A nanobody against a BTB domain-containing protein

The nanobody covers a largely hydrophobic surface on a BTB domain-containing protein from Neognathae, formed by helices and their adjoining loops and edged with polar and charged side chains. Every structure and every effect on binding described here comes from computation, and none has been measured.

Target sequence: MGGRVQISFPQHAAALLESLNLLRLEGKFCDVHVHVGGRIFPAHKSVLAAASPFFHDKLLLQDGARLLLPPAIDPDAFEGLLHLIYSGHGGGAGVPVGGSGGIL

Starting nanobody: QVQLQESGGGLVQAGGSLRLSCAASGSGDSYFFRGWYRQAPGKQREFVAISLDGLPAYAGSVKGRFTISRDNAKNTVYLQMNSLEPEDTAVYYCNVANDDDAYWGQGTQVTVSA

Predicted structure:
Amino acid sequence: MGGRVQISFPQHAAALLESLNLLRLEGKFCDVHVHVGGRIFPAHKSVLAAASPFFHDKLLLQDGARLLLPPAIDPDAFEGLLHLIYSGHGGGAGVPVGGSGGIL
Amino acid sequence: QVQLQESGGGLVQAGGSLRLSCAASGSGDSYFFRGWYRQAPGKQREFVAISLDGLPAYAGSVKGRFTISRDNAKNTVYLQMNSLEPEDTAVYYCNVANDDDAYWGQGTQVTVSA
Repeated sequence: MGGRVQISFPQHAAALLESLNLLRLEGKFCDVHVHVGGRIFPAHKSVLAAASPFFHDKLLLQDGARLLLPPAIDPDAFEGLLHLIYSGHGGGAGVPVGGSGGIL
Repeated sequence: QVQLQESGGGLVQAGGSLRLSCAASGSGDSYFFRGWYRQAPGKQREFVAISLDGLPAYAGSVKGRFTISRDNAKNTVYLQMNSLEPEDTAVYYCNVANDDDAYWGQGTQVTVSA
């Protein structure tokens, strides 16, 4: 009867993203450098494209290892966006969470 | 060509709340970055909040108190400001940007009294 054991990692996606974020912070296996206001953010094209239609479209049109963002984009803002993309948990309150808001 | 109009500013007591709105007109294009900046008298304009494809980030000074959101059907971005402090007093500007272009609103005054 069910002579099989289903193996499951309930936190697999979170654990994988955490590992990818550590790789990003160490600059390992990064295939794109995002330039924002004179700062450079190494990252993984696949992660950016999966999280953001903007990056999906931009990276399809550009096959280089360097991506420039407009000067109007604040580097600290972009660093915050990167943390959200790689953690799945926003530090901001911009995404409704069903409740009093202001907390993620 | 994009025109931006901010609204929702005003005078509020410390601890209070305001919701700013920024309606965009003249654009059917996707502007992936939408944001809010502010400038207090005698200070440089500073970043407050940004949204990329609905993903938000905030300046440290407003994190946990302010929320950026958008309504794509109305081509409008919002800034919900809670637990306001006198240090939040400034003219608030909305901004939209993509690869090539950035547009700014004319600003809306927020004044927080002690």

Numbering runs sequentially along each chain and follows no antibody scheme. Residues belong to the nanobody unless marked as the target's.

At the outset, F32 and F33 in CDR1 rest against target F54. In CDR2, I50, L52, L55 and A57 cover the hydrophobic stretch around target L81, while D53 hydrogen-bonds to target S52 and the backbone of target F54. D99 in CDR3 forms a salt bridge with target K58. Each trial is compared with the working design, the best one so far.

Trial 1 combines L52->F, D53->L and A102->L, for a large predicted loss. L52 had nestled against target F54, F55 and L81, whereas A102 in CDR3 only grazed the target. The variant has no reliable placement, but leucine cannot supply the side-chain hydrogen bonds of D53, which may contribute.

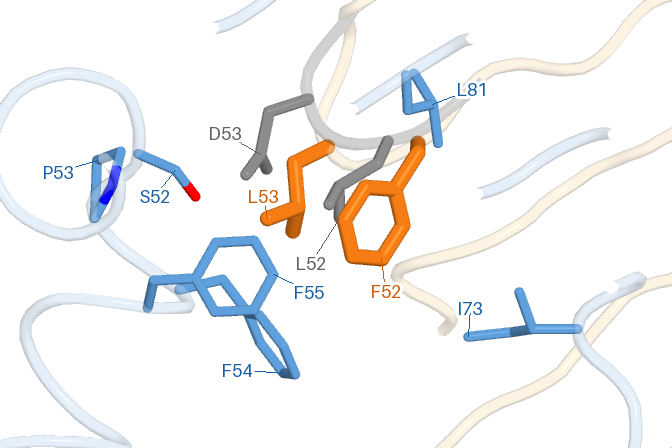
L52->F and D53->L near target S52, F54 and L81, with old side chains gray, new ones orange and target residues blue. Throughout, dashed lines are the polar contacts of just the one model drawn; the text follows the consensus of the predictions, so the two can differ.

Trial 2 makes the swaps F32->D, G54->S, P56->A and A97->V, and is predicted to strengthen binding. V97 in CDR3 fits against target P70, A72 and I73, where alanine only brushed the last of these. D32 still meets target F54, S54 makes no lasting contact, and A56 loses most of proline's contact. The nanobody resettles, giving up a hydrogen bond from framework Y37. Valine's added hydrophobic surface is a plausible but unproven cause of the gain, and all four swaps enter the working design.

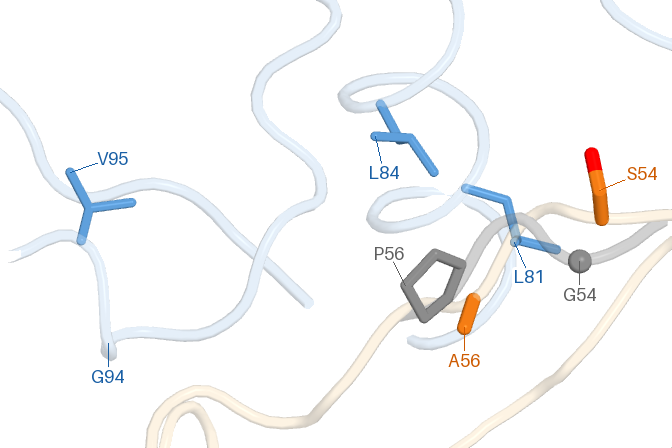
P56->A and G54->S beside target L81, L84 and V95.

Trial 3 tries F33->L, I50->Y, L52->F and A102->V, which are predicted to be very harmful. The original side chains at 33, 50 and 52 all touch target L81. No dependable complex emerges, though two new rings may crowd that shared space.

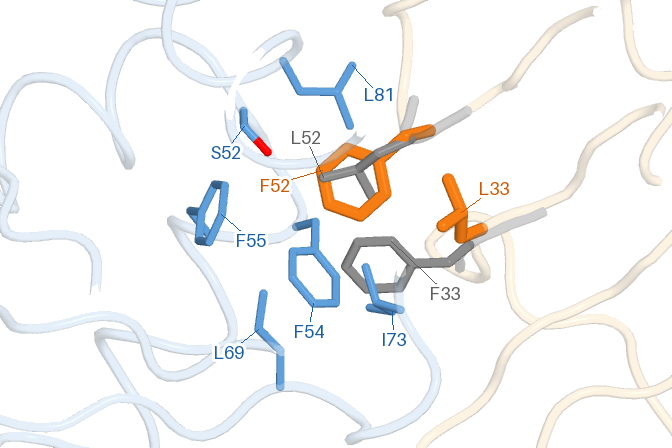
L52->F and F33->L among target F54, F55, I73 and L81.

Trial 4 pairs F33->Y with N98->I, and the predicted loss is large. Y33 keeps target F54 and I73 but trades target L81 for L69, while I98 loses a faint contact with target P70. The nanobody moves, L52 leaves target F55, and D100 replaces D99 in the salt bridge. The added hydroxyl may be awkward in such nonpolar surroundings.

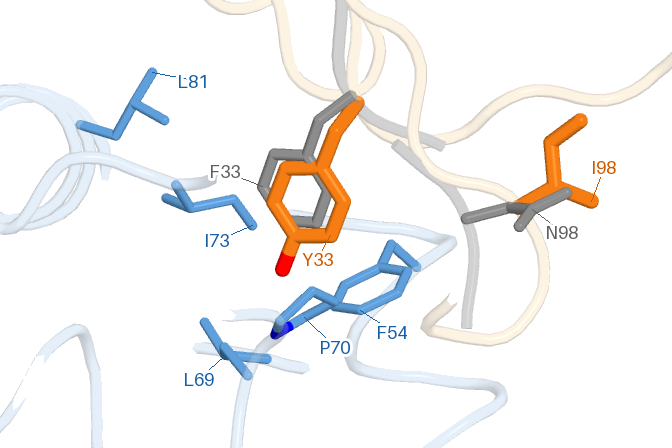
F33->Y and N98->I with target F54, L69, P70 and I73.

In trial 5, I50->S, L55->Y, A57->I and Y58->L are predicted to weaken binding sharply. Y55 adds a hydrogen bond to the backbone of target A51, but the small, polar S50 abandons target A77 and L81. I57 now touches those residues instead of lying over target G80, and the nanobody changes position. A new hydrogen bond apparently need not make up for disturbed hydrophobic packing.

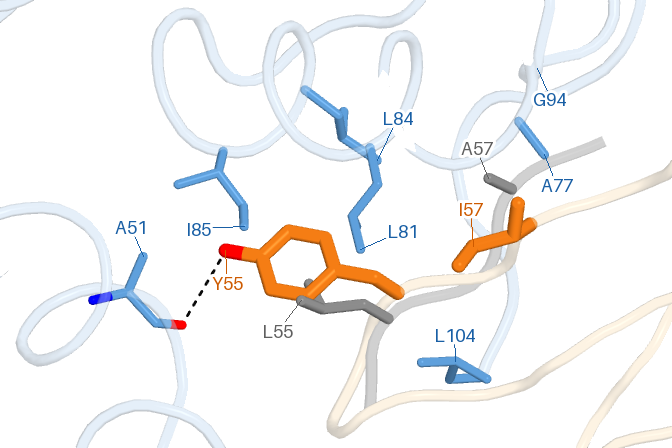
L55->Y and A57->I near target A51, A77, L81 and I85.

Trial 6 introduces D32->I, F33->M, L55->V and Y58->V, with a large predicted loss. V55 still reaches target L84 and I85, I32 adds target P70, and V58 stays clear of the target. As the complex rearranges, M33 holds target I73 but loses target F54 and L81, suggesting that flexible methionine stands in poorly for the ring.

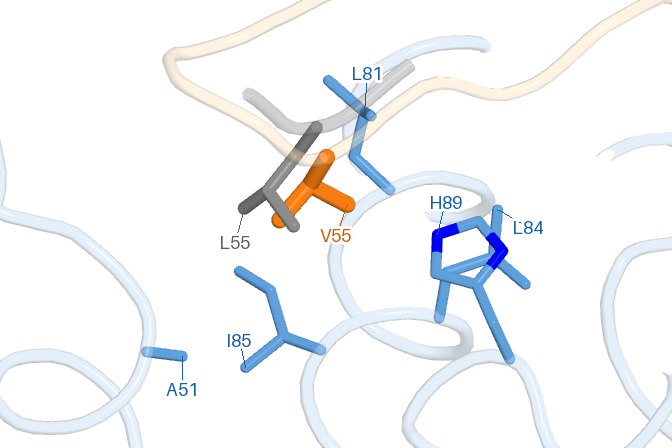
L55->V beside target L81, L84 and I85.

Trial 7, with L52->R, D53->R, Y58->F and A102->F, is predicted to weaken binding greatly. Its placement is too uncertain to read contacts from. Arginine at 52 would bring charge into a hydrophobic site, and at 53 it would reverse the charge of a hydrogen-bonding residue.

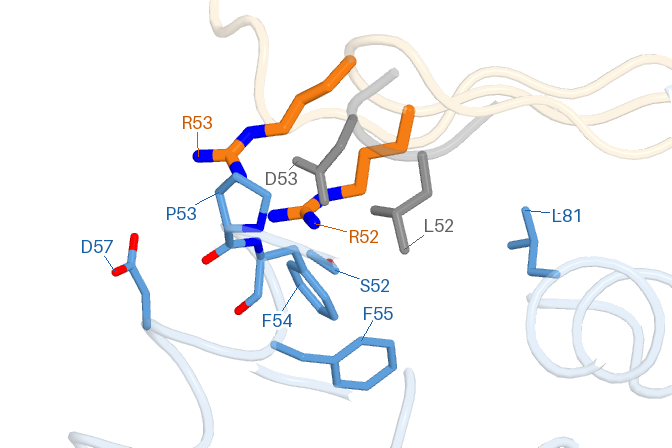
L52->R and D53->R, overlaid on the earlier design's pose, near target S52, F54 and F55.

For trial 8, I50->V, L52->P, A56->F and Y58->R give a large predicted loss. The model cannot dock this variant convincingly. Valine and proline shorten side chains that met target L81, and proline may also distort CDR2.

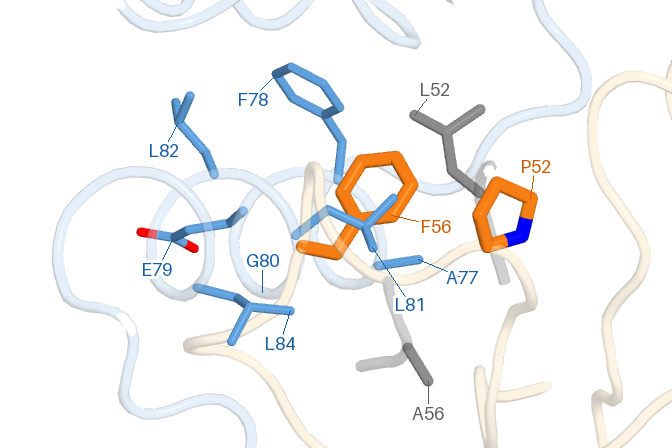
A56->F and L52->P, overlaid on the earlier design's pose, near target G80, L81 and L84.

Trial 9 couples D32->P with Y58->R and brings a predicted gain. P32 keeps the contact with target F54 without placing a charge beside its ring, and D99 now touches that ring too. R58 forms a hydrogen bond with target G92, but it is backbone to backbone and does not use arginine's charge. Either swap could be responsible, and both are kept.

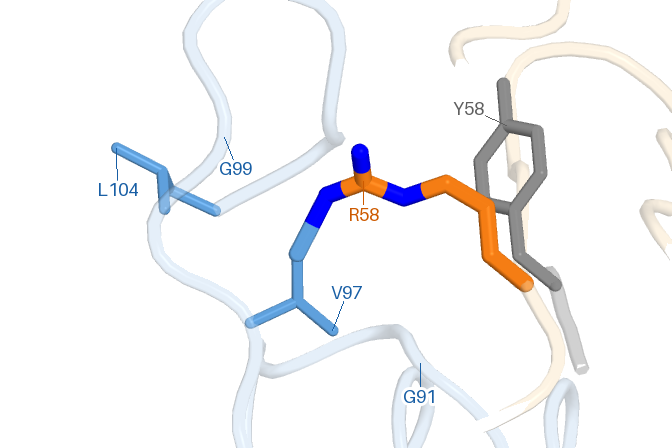
Y58->R near target G91, V97 and L104.

Trial 10 tests S54->A, L55->A and N95->S, which are predicted to be harmful. A54 gains a backbone hydrogen bond with target G94, and position 95 loses only a glancing contact. However, A55 is too short to cover target L84 and I85 as leucine did, a likely cost. The nanobody also slides, parting D99 from target F54.

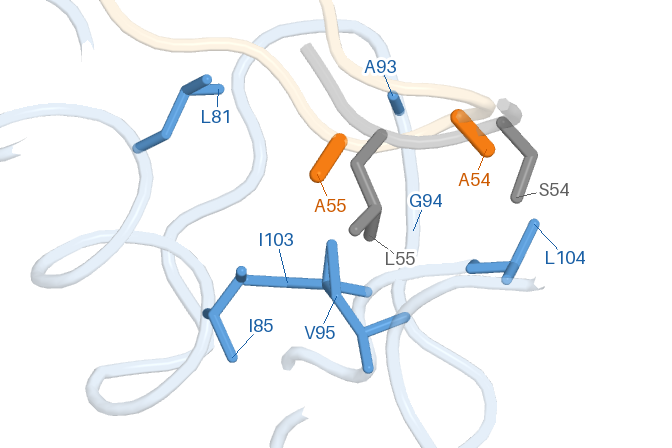
L55->A and S54->A with target L81, I85 and G94.

In trial 11, D53->E, A56->T and R58->Y are predicted to be helpful. E53 preserves the hydrogen bonds to target S52 and the backbone of target F54, and its longer chain also lies against target S52. T56 remains marginal, while the restored Y58 gives up the bond to target G92, so that bond appears dispensable. Glutamate's closer fit may explain the gain, and all three swaps carry forward.

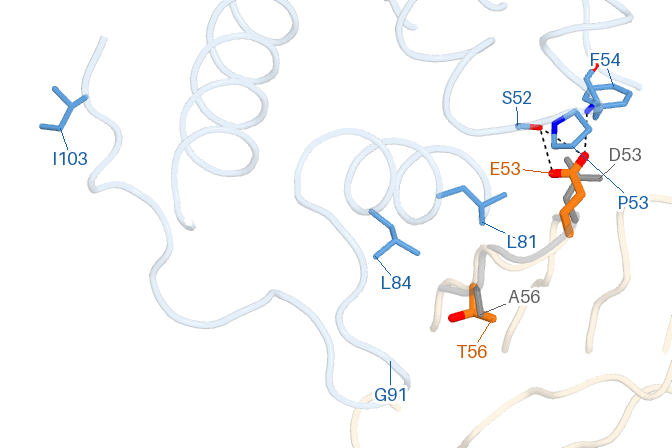
D53->E and A56->T near target S52, P53, F54 and L84.

Trial 12 places leucine at two sites, P32->L and S54->L, for a large predicted loss. L32 still meets target F54, and L54, like serine, finds no stable partner. Elsewhere, L52 loses target L81 and D99 loses target F54. The local contacts do not explain the result, which may reflect altered loop shape.

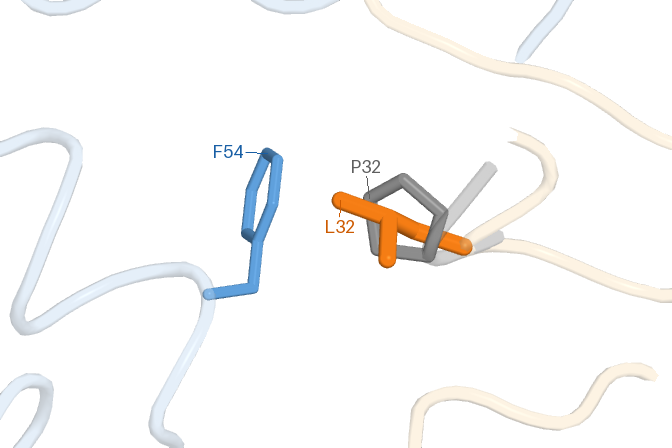
P32->L beside target F54.

Trial 13 consists of L52->F and N98->S and is predicted to weaken binding. F52 retains leucine's partners and adds target S52, while S98 skims target P70 as asparagine did. The nanobody is displaced, perhaps to accommodate the ring, although the swap at 98 cannot be excluded as a cause.

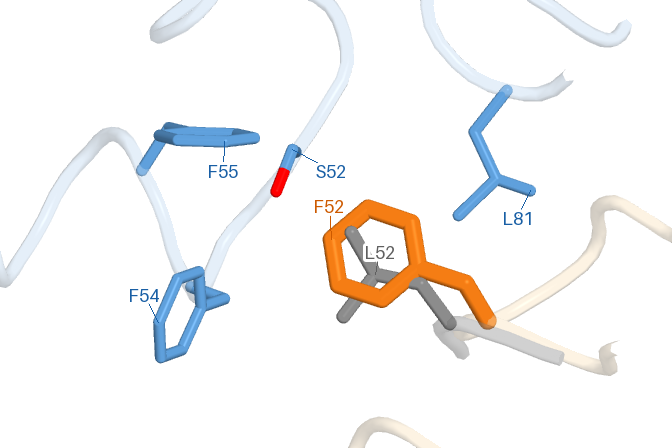
L52->F among target S52, F54, F55 and L81.

With F33->I, L52->H and L55->M, trial 14 shows a large predicted loss. No trustworthy binding mode is found. The swaps remove a ring from beside target F54 and I73, put a polar side chain against target F55, and replace the leucine covering target L84 and I85.

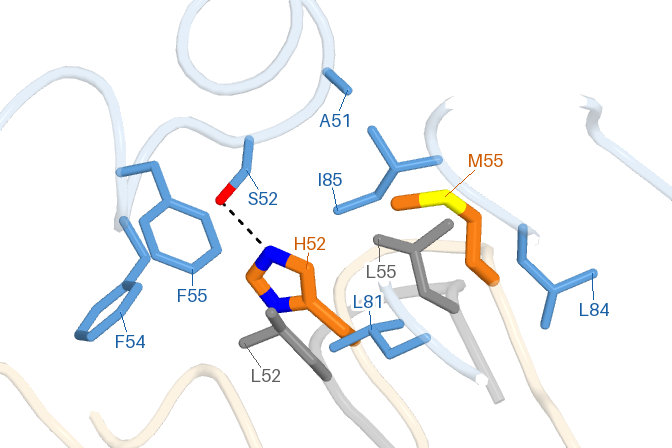
L52->H and L55->M near target F54, F55, L84 and I85.

Trial 15 brings together L55->Y, A57->L, N98->L and D99->Y, and is predicted to be very harmful. Y55 again bonds to the backbone of target A51, and Y37 gains hydrogen bonds as the nanobody repositions. But L57 loses target L81, L98 leaves target P70, and uncharged Y99 cannot form the salt bridge with target K58. These losses seem to outweigh the new bonds.

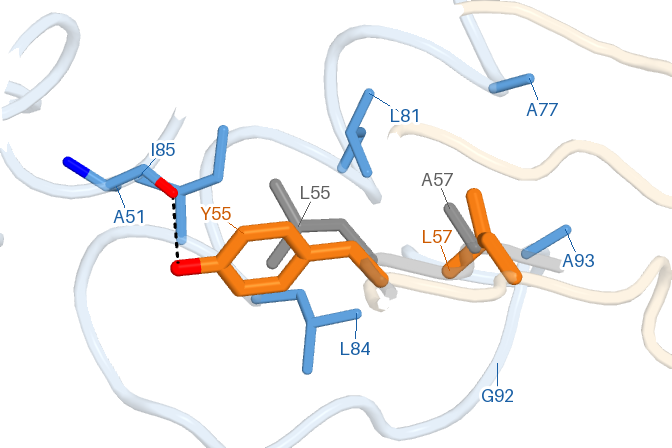
L55->Y and A57->L with target A51, A77, L81 and L84.

Trial 16 applies Y31->I, T56->A and N98->Q, and a large loss is predicted. None of these positions had more than a light touch on the target. Yet V97 loses target A72, and D99 loses both target F54 and its salt bridge. One possibility is that N98 helps position its CDR3 neighbors.

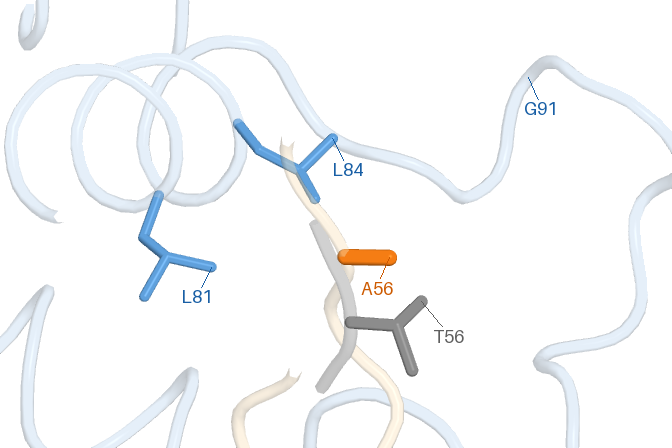
T56->A beside target L81, L84 and G91.

In trial 17, P32->I, F33->V, L52->Q and D99->L are predicted to weaken binding severely. The modelled complex is too uncertain to interpret. All four original residues touched target F54, so the swaps disturb its whole surround while also removing the charge facing target K58.

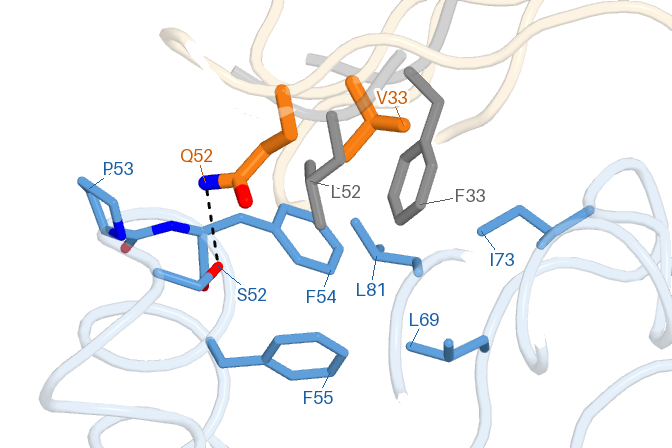
L52->Q and F33->V near target F54, F55, I73 and L81.

Trial 18 makes the swaps F33->I, I50->L and L55->E, with a large predicted loss. Again there is no credible placement. Besides removing the ring at 33 and reshaping the side chain against target A77 and L81, it would set a carboxylate against nonpolar target L84 and I85.

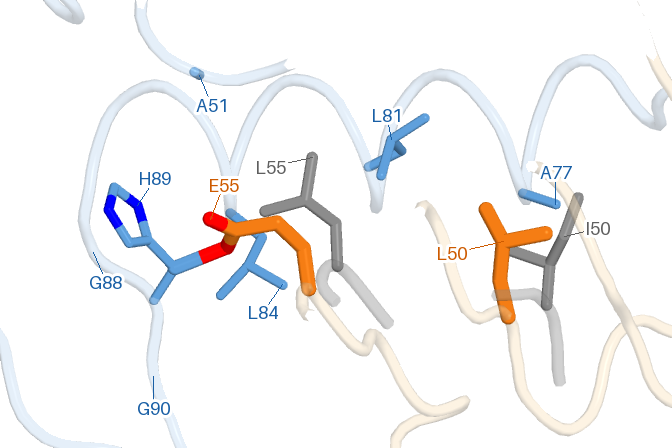
L55->E and I50->L near target A77, L81 and L84.

The best design is the one from trial 11, which has a confidently modelled interface and a large predicted gain over the start. Its net swaps are F32->P, D53->E, G54->S, P56->T and A97->V.

Final nanobody: QVQLQESGGGLVQAGGSLRLSCAASGSGDSYPFRGWYRQAPGKQREFVAISLESLTAYAGSVKGRFTISRDNAKNTVYLQMNSLEPEDTAVYYCNVVNDDDAYWGQGTQVTVSA

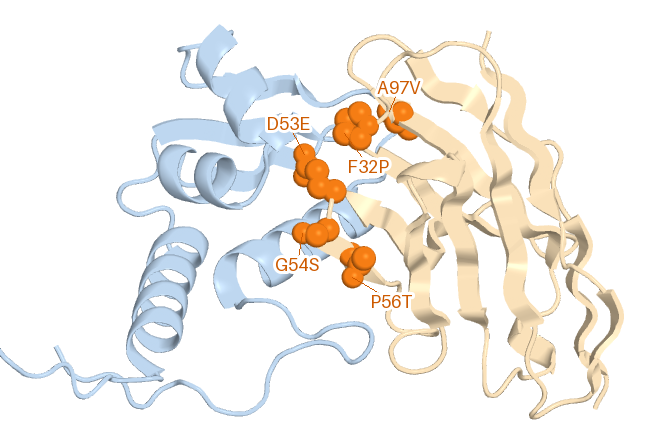
The whole final complex, with the target pale blue, the nanobody pale orange and side chains that differ from the start as orange spheres.

Because swaps always came in groups, the preferences at single positions are inferences. The predictions favor a closely fitted hydrophobic center: phenylalanine at 33 against target F54 and I73, isoleucine at 50 against target A77 and L81, leucine at 52 against target F54, F55 and L81, and leucine at 55 over target L84 and I85. A small alanine at 57 suits target G80, and framework Y37 and F47 lie against target D74.

Around that center, they favor proline at 32, valine at 97 against the target's P70 to I73 loop, and acidic side chains at 53 and 99, with glutamate bonding to target S52 and aspartate pairing with target K58. They argue against adding charge or bulk to the center, shortening its side chains, or trading its packing for hydrogen bonds. N98 also merits caution despite its faint contact, since every variant that replaces it is predicted to bind less well.